# Reading an antibody interface on the MTH538 TIR-like domain

The target, the MTH538 TIR-like domain from Flavobacteriales: MKYFVCYTIRDKEITFSLLQHYANFLKISGDVYIDLINNNSLDKQKRVFQELDQCDVLIIIETKNVYNSKWVELEINRALELKKEIVKISVKSILEKISNSNTFC

The starting binder, an antibody Fv: VH: EVQLVESGGGLVQPGGSLRLSCAASGFDIEDIWIHWVRQAPGKGLEWVASIEADSDLEYYADSVKGRFTISADTSKNTAYLQMNSLRAEDTAVYYCAREAETGVYNKFGTLDYWGQGTLVTVSS VL: DIQMTQSPSSLSASVGDRVTITCRASQSGVKLVAWYQQKPGKAPKLLIYSTDNLQSGVPSRFSGSRSGTDFTLTISSLQPEDFATYYCQQVSPKPWTFGQGTKVEIK

The site spans helix residues Y67, I76, N77, L80, E81, K92 and S93, strand residues including I60 and I86 to K88, and loops carrying E62 to K64, K83, K84 and S90. At the outset, H:F108 lies against I60, I76, L80, I86 and K88, while H:E30 and H:E99 form salt bridges with K92 and K88.

H: and L: mark the binder's heavy and light chains, each numbered sequentially rather than by an antibody scheme. Target residues have no prefix. Each variant is made from, and compared with, the best design so far, called the incumbent. Nothing here is measured; all structures and binding effects are computed predictions.

## 1. H:L57->W

Consider H:L57->W in CDR-H2, where leucine rests against E62, T63 and K64. Does it raise, lower, or preserve predicted binding?

Result: Lowers it greatly. The complex has no reliable modelled arrangement. Tryptophan may fit this loop less well than the compact leucine.

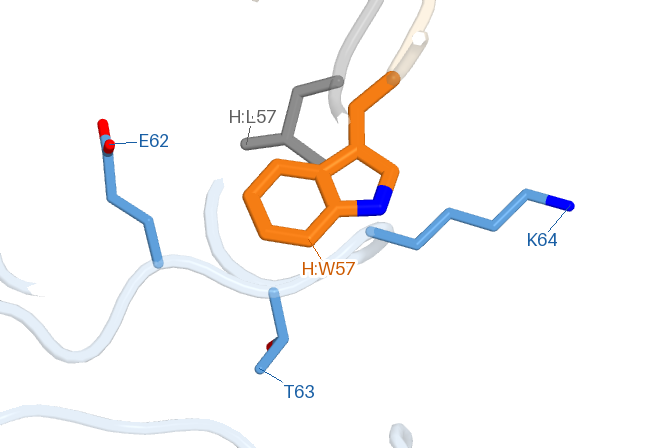
H:L57->W beside E62, T63 and K64, with the old side chain gray, the new one orange and target residues blue. Throughout, dashed lines are the polar contacts of just the one model drawn; the description keeps to bonds found in a majority of the models.

## 2. H:S55->W

H:S55, also in CDR-H2, only grazes E62 and S90. Is predicted binding tighter or looser after H:S55->W?

Result: Looser. The binder cannot be placed with confidence. Sparse contact need not mean spare room, and the large ring may crowd the site.

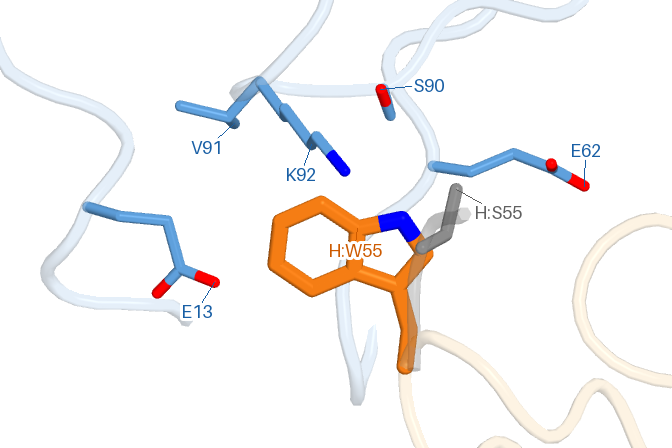
H:S55->W with E13, E62, S90, V91 and K92.

## 3. H:Y105->P

H:Y105 in CDR-H3 has no lasting contact with the target. Does H:Y105->P favour or disfavour predicted binding?

Result: It strongly favours binding. Proline makes no lasting contact either, but H:V104 now packs against E85 and L:K31 gains a salt bridge with E81. L:P93 moves from Y67 and I76 to E73, and L:K94 loses its hydrogen bond to N68. Proline restricts the backbone, so it may hold CDR-H3 in a useful shape. This variant becomes the incumbent.

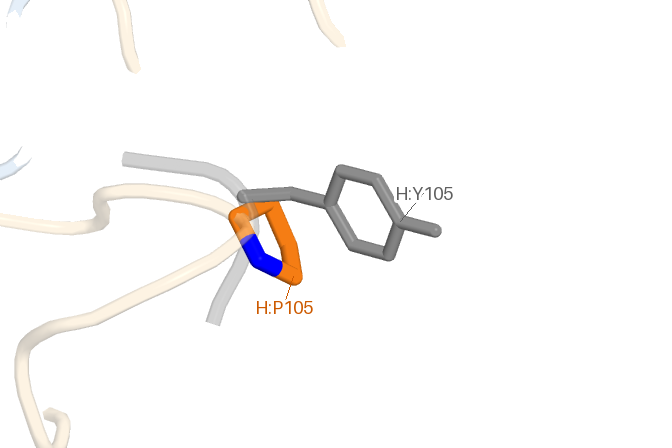
H:Y105->P, with no target residue near enough to draw.

## 4. H:Y59->H

H:Y59 in CDR-H2 packs against Y67 and hydrogen-bonds to the K64 backbone. How does H:Y59->H look for binding?

Result: Poor; predicted binding deteriorates. Histidine scarcely reaches either residue, probably because it is too short to do both of tyrosine's jobs.

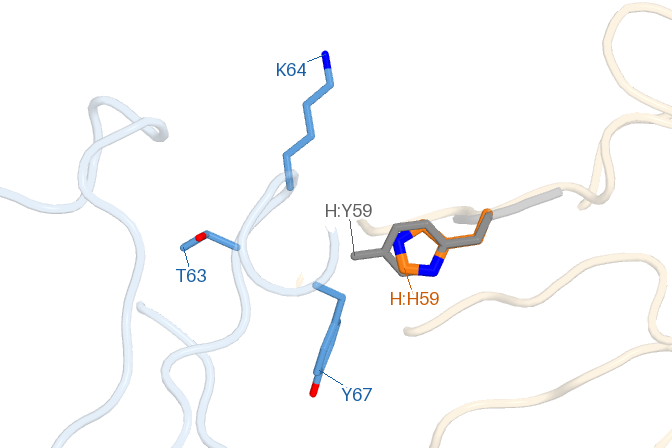
H:Y59->H with T63, K64 and Y67.

## 5. L:K31->Y

Consider L:K31->Y in CDR-L1. Lysine lies along N77 and E81, forming a salt bridge with the latter. Does predicted binding rise, fall or hold?

Result: It falls. Tyrosine keeps only the N77 contact, and L:S92 loses its hydrogen bond to N77. The aromatic ring seems to sit awkwardly on this helix, giving up E81 for nothing in return.

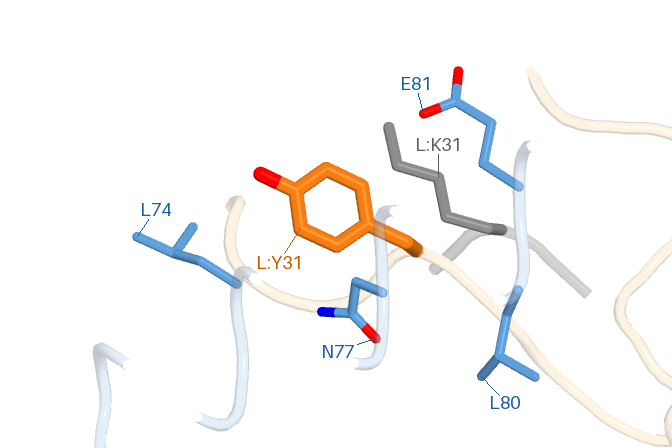
L:K31->Y with L74, N77, L80 and E81.

## 6. H:D54->E

H:D54 in CDR-H2 hydrogen-bonds to S90 and S93 and forms a salt bridge with K92. Tighter or looser after H:D54->E?

Result: Neither, really, in the prediction. The longer glutamate keeps the serine bonds and packs against S90 but loses the salt bridge, perhaps an even trade. The incumbent stays.

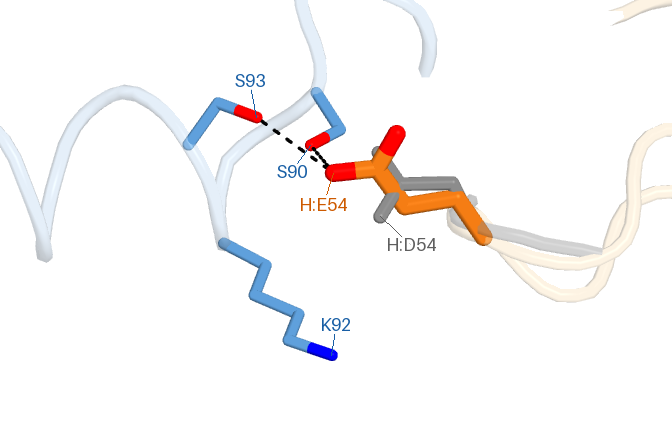
H:D54->E with S90, K92 and S93.

## 7. L:S92->Y

L:S92 in CDR-L3 hydrogen-bonds to N77. Comment on whether L:S92->Y favours or disfavours binding.

Result: It disfavours predicted binding. Tyrosine spreads over E73, I76, N77 and L80, and H:S55 settles against E62. However, the N77 hydrogen bond goes, as does the one from H:Y59 to K64. Broader packing apparently cannot repay those losses.

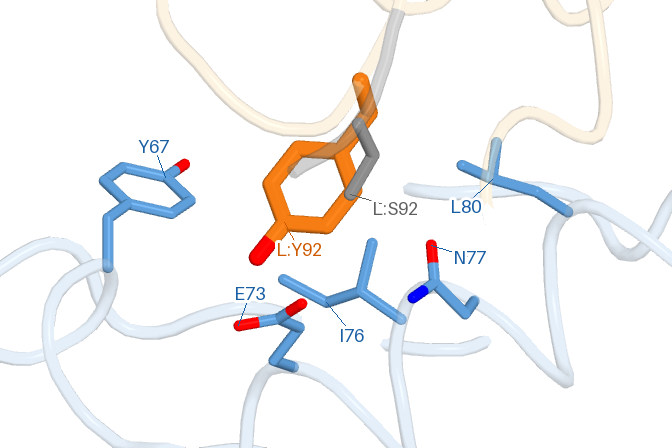
L:S92->Y with Y67, E73, I76, N77 and L80.

## 8. H:S55->R/L:S92->K

One serine brushes E62 and S90; the other bonds to N77. How does H:S55->R/L:S92->K look for binding?

Result: Very poor; predicted binding drops sharply, with no dependable structure. Long, charged side chains may crowd these positions, though the blame cannot be divided between them.

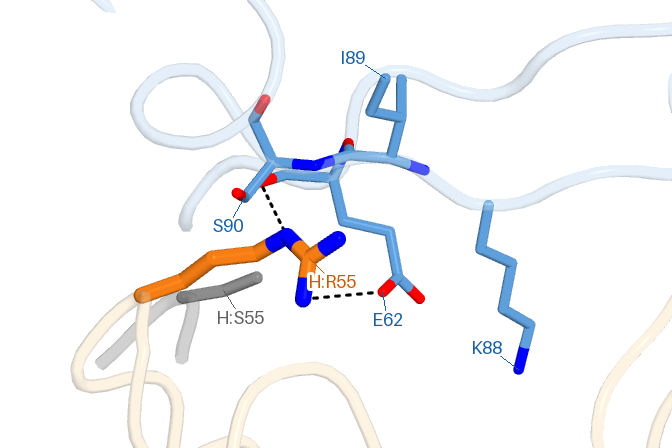
H:S55->R with E62, K88, I89 and S90.

## 9. L:D52->L

Consider L:D52->L, replacing the CDR-L2 aspartate that forms a salt bridge with K83. What happens to predicted binding?

Result: It weakens. Leucine finds no stable partner. H:F108 also loses I60, L:K31 its salt bridge with E81, and L:S92 its bond to N77. The charge pair may help position the whole binder.

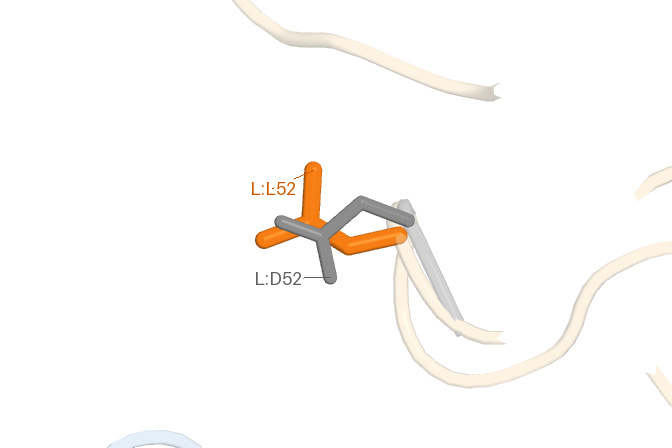
L:D52->L, with the old binder laid onto the new pose and no target residue near enough to draw.

## 10. H:T102->I/H:G103->F

In CDR-H3, H:T102 hydrogen-bonds to the I86 backbone, and H:G103 skims E85 and I86. Tighter or looser after H:T102->I/H:G103->F?

Result: Much looser in the prediction, and the binder's placement is uncertain. The pair removes a hydroxyl and glycine's flexibility while adding bulk beside a strand; any of these could be responsible.

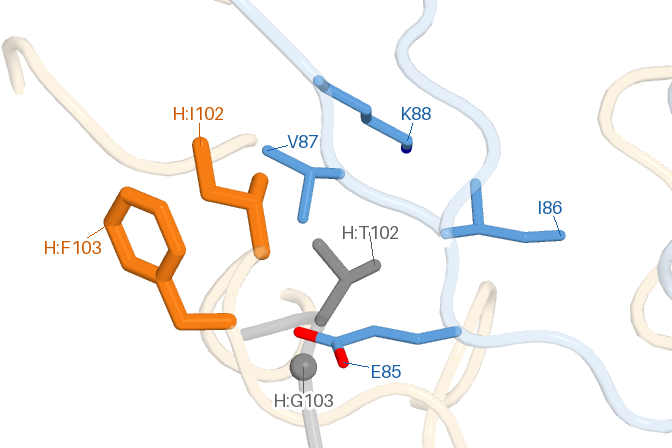
H:T102->I/H:G103->F with E85, I86, V87 and K88.

## 11. H:L57->K

H:L57 still lies against E62, T63 and K64. Does H:L57->K favour or disfavour predicted binding?

Result: It strongly disfavours binding, again without a trustworthy structure. Lysine could in principle pair with E62, but K64 is also near. Taken with tryptophan, this suggests that the spot suits a medium-sized aliphatic side chain.

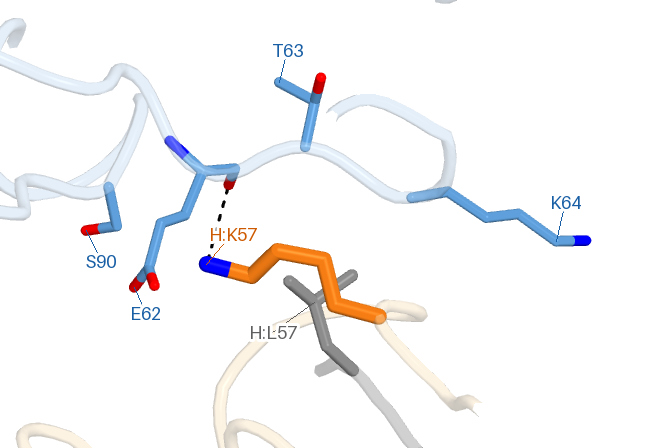
H:L57->K with E62, T63, K64 and S90.

## 12. L:K31->P

L:K31 packs against N77 and E81 and pairs with E81's charge. How does L:K31->P look for binding?

Result: Promising: predicted binding improves. Proline gives up the salt bridge but nestles against N77, L80 and E81. Its compact ring probably fits the helix surface and may steady CDR-L1. This is the new incumbent.

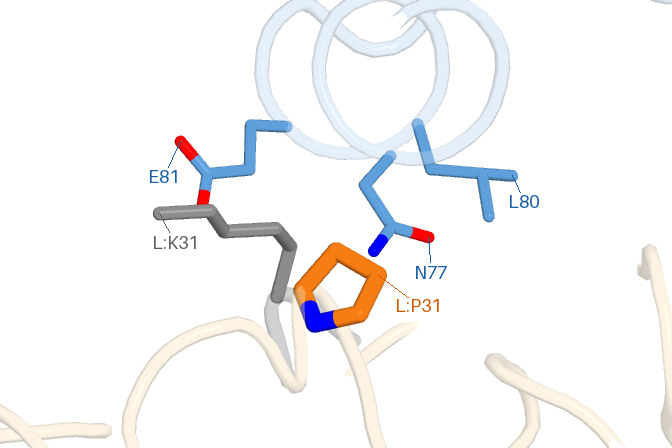
L:K31->P with N77, L80 and E81.

## 13. H:D54->E

Consider H:D54->E in this incumbent, where aspartate bonds to S90 and S93 without the K92 salt bridge. Does it raise, lower, or preserve predicted binding?

Result: Roughly preserves it. Glutamate keeps those bonds and packs against S90, while the L:S50 backbone gains a hydrogen bond to K83. Either acid seems to serve, and aspartate stays.

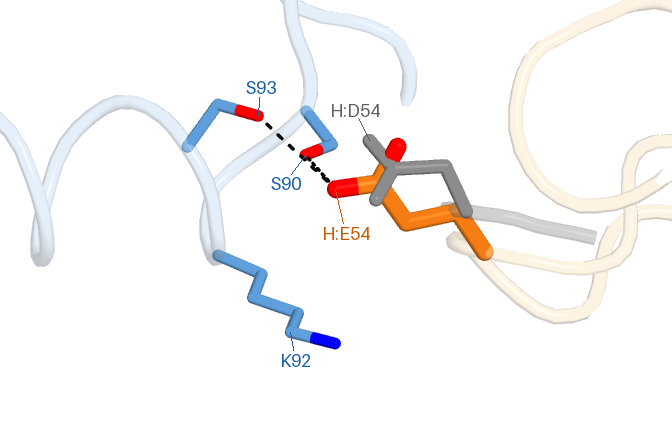
H:D54->E with S90, K92 and S93.

## 14. L:V91->L

L:V91 in CDR-L3 is in faint contact with L80. Is predicted binding tighter or looser after L:V91->L?

Result: Looser. Leucine, though longer, has no consistent target contact. So small a change in contacts does not explain the decline.

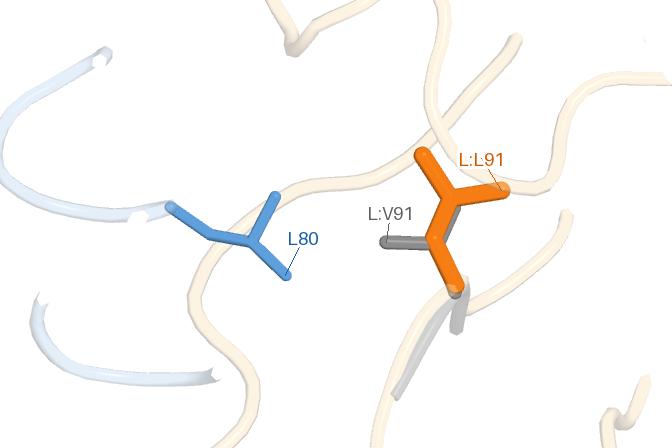
L:V91->L with L80.

## 15. L:P31->F

L:P31 sits against N77, L80 and E81. Comment on whether L:P31->F favours or disfavours binding.

Result: It heavily disfavours predicted binding. Phenylalanine touches N77 and E81 but misses L80. L:P93 regains I76, yet N77 loses its hydrogen bonds with L:S92 and the L:G29 backbone, and I86 its bond with H:T102. The larger ring may push the light-chain loops off the helix.

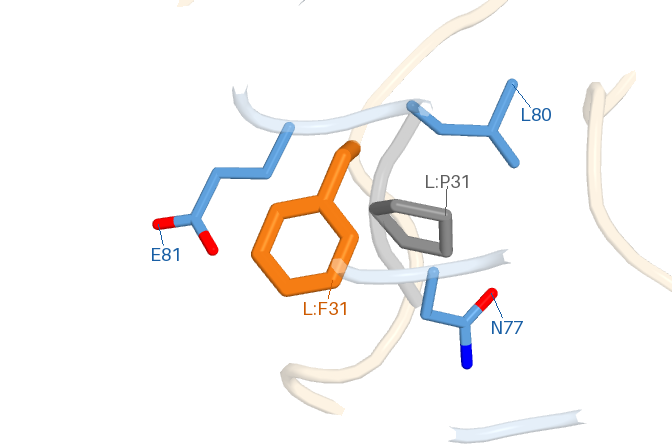
L:P31->F with N77, L80 and E81.

## 16. H:W33->Y

H:W33 in CDR-H1 both packs against and hydrogen-bonds to E62. How does H:W33->Y look for binding?

Result: Poor; predicted binding declines. Tyrosine keeps both interactions, but H:Y59 loses its bond to the K64 backbone. Tryptophan's broader ring may help position its neighbours.

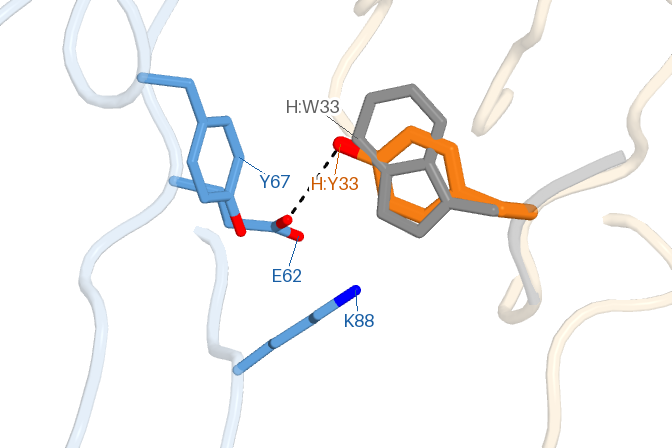
H:W33->Y with E62, Y67 and K88.

## 17. H:E52->S/H:N106->V

Consider H:E52->S/H:N106->V. H:E52 in CDR-H2 puts a negative charge near E62, and H:N106 in CDR-H3 hydrogen-bonds to the K84 backbone. Does the pair raise, lower, or preserve predicted binding?

Result: Raises it. The new serine only brushes E62, which gains a hydrogen bond from H:S55, and valine packs against K83 and K84. The L:S50 backbone bonds to K83, while H:T102 loses its bond to I86. Relief of charge repulsion, packing along the lysines' hydrocarbon stems, or both may be responsible. Both mutations join the incumbent.

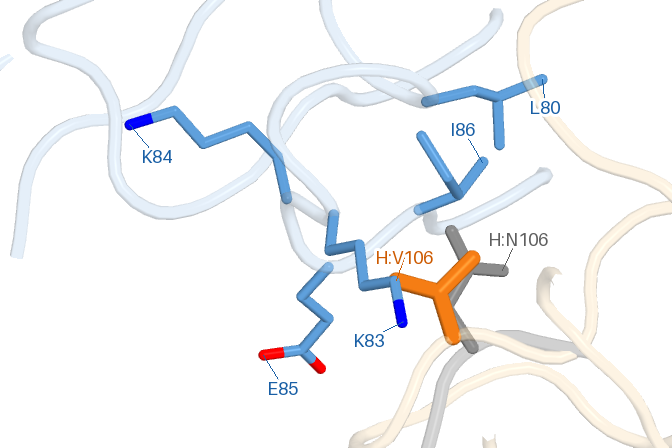
H:N106->V with L80, K83, K84, E85 and I86.

## 18. L:P31->H

L:P31 still contacts N77, L80 and E81. Tighter or looser after L:P31->H?

Result: Far looser, as modelled. Histidine touches only N77. H:T102 recovers its bond to I86, but L:S50 and L:N53 lose theirs to K83, and L:S92 its bond to N77. Like tyrosine and phenylalanine, histidine appears to disturb the polar contacts nearby.

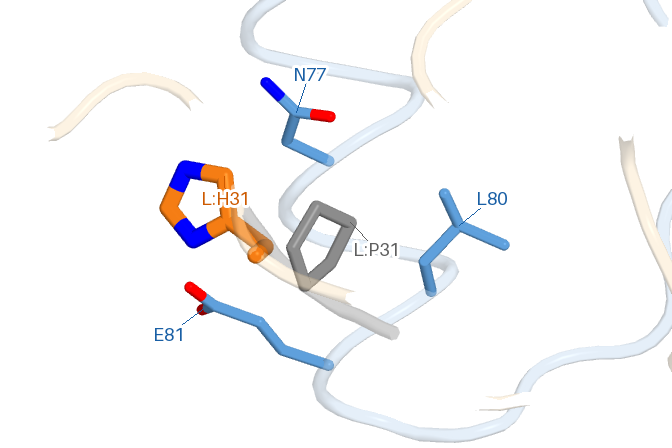
L:P31->H with N77, L80 and E81.

## What this target wants from a binder

The best design is variant 17, carrying H:E52->S/H:Y105->P/H:N106->V/L:K31->P. It is predicted to bind far better than the start, and its interface is modelled with confidence.

Its sequence: VH: EVQLVESGGGLVQPGGSLRLSCAASGFDIEDIWIHWVRQAPGKGLEWVASISADSDLEYYADSVKGRFTISADTSKNTAYLQMNSLRAEDTAVYYCAREAETGVPVKFGTLDYWGQGTLVTVSS VL: DIQMTQSPSSLSASVGDRVTITCRASQSGVPLVAWYQQKPGKAPKLLIYSTDNLQSGVPSRFSGSRSGTDFTLTISSLQPEDFATYYCQQVSPKPWTFGQGTKVEIK

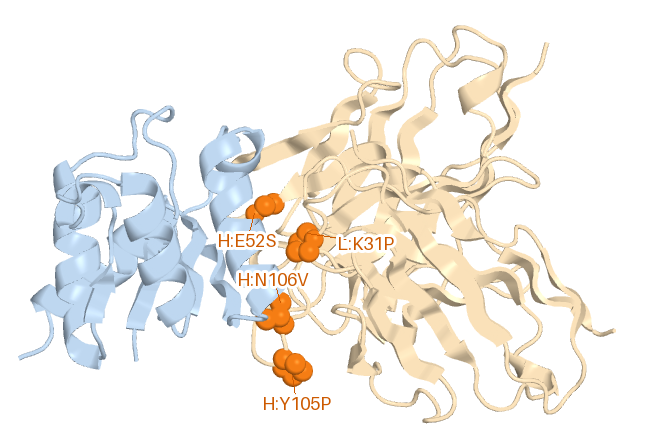
The whole final complex, with the target pale blue, the binder pale orange and side chains that differ from the start as orange spheres.

H:F108 covers the largely hydrophobic patch around I60, I76, L80 and I86, while H:E30 and H:E99 meet K92 and K88. These positions persist in the models, but no variant tests them.

Around E62 to Y67, the predictions favour tryptophan at H:33, a small serine at H:55, leucine at H:57 and tyrosine's reach at H:59. Either acid at H:54 serves S90 and S93. Serine at H:52, which removes a like charge beside E62, and valine at H:106, against K83 and K84, are favoured as a pair.

On the helix bearing N77, L80 and E81, the predictions favour a compact proline at L:31, valine at L:91 and a hydrogen-bonding serine at L:92, with aspartate at L:52 to meet nearby K83. The largest predicted gain comes from proline at H:105, which probably works through loop shape.

The predictions argue against aromatics at L:31, bulk at H:55 and L:92, tryptophan or lysine at H:57, and enlarging H:102 and H:103 together. On this surface they tend to reward close fit and intact polar contacts over larger side chains.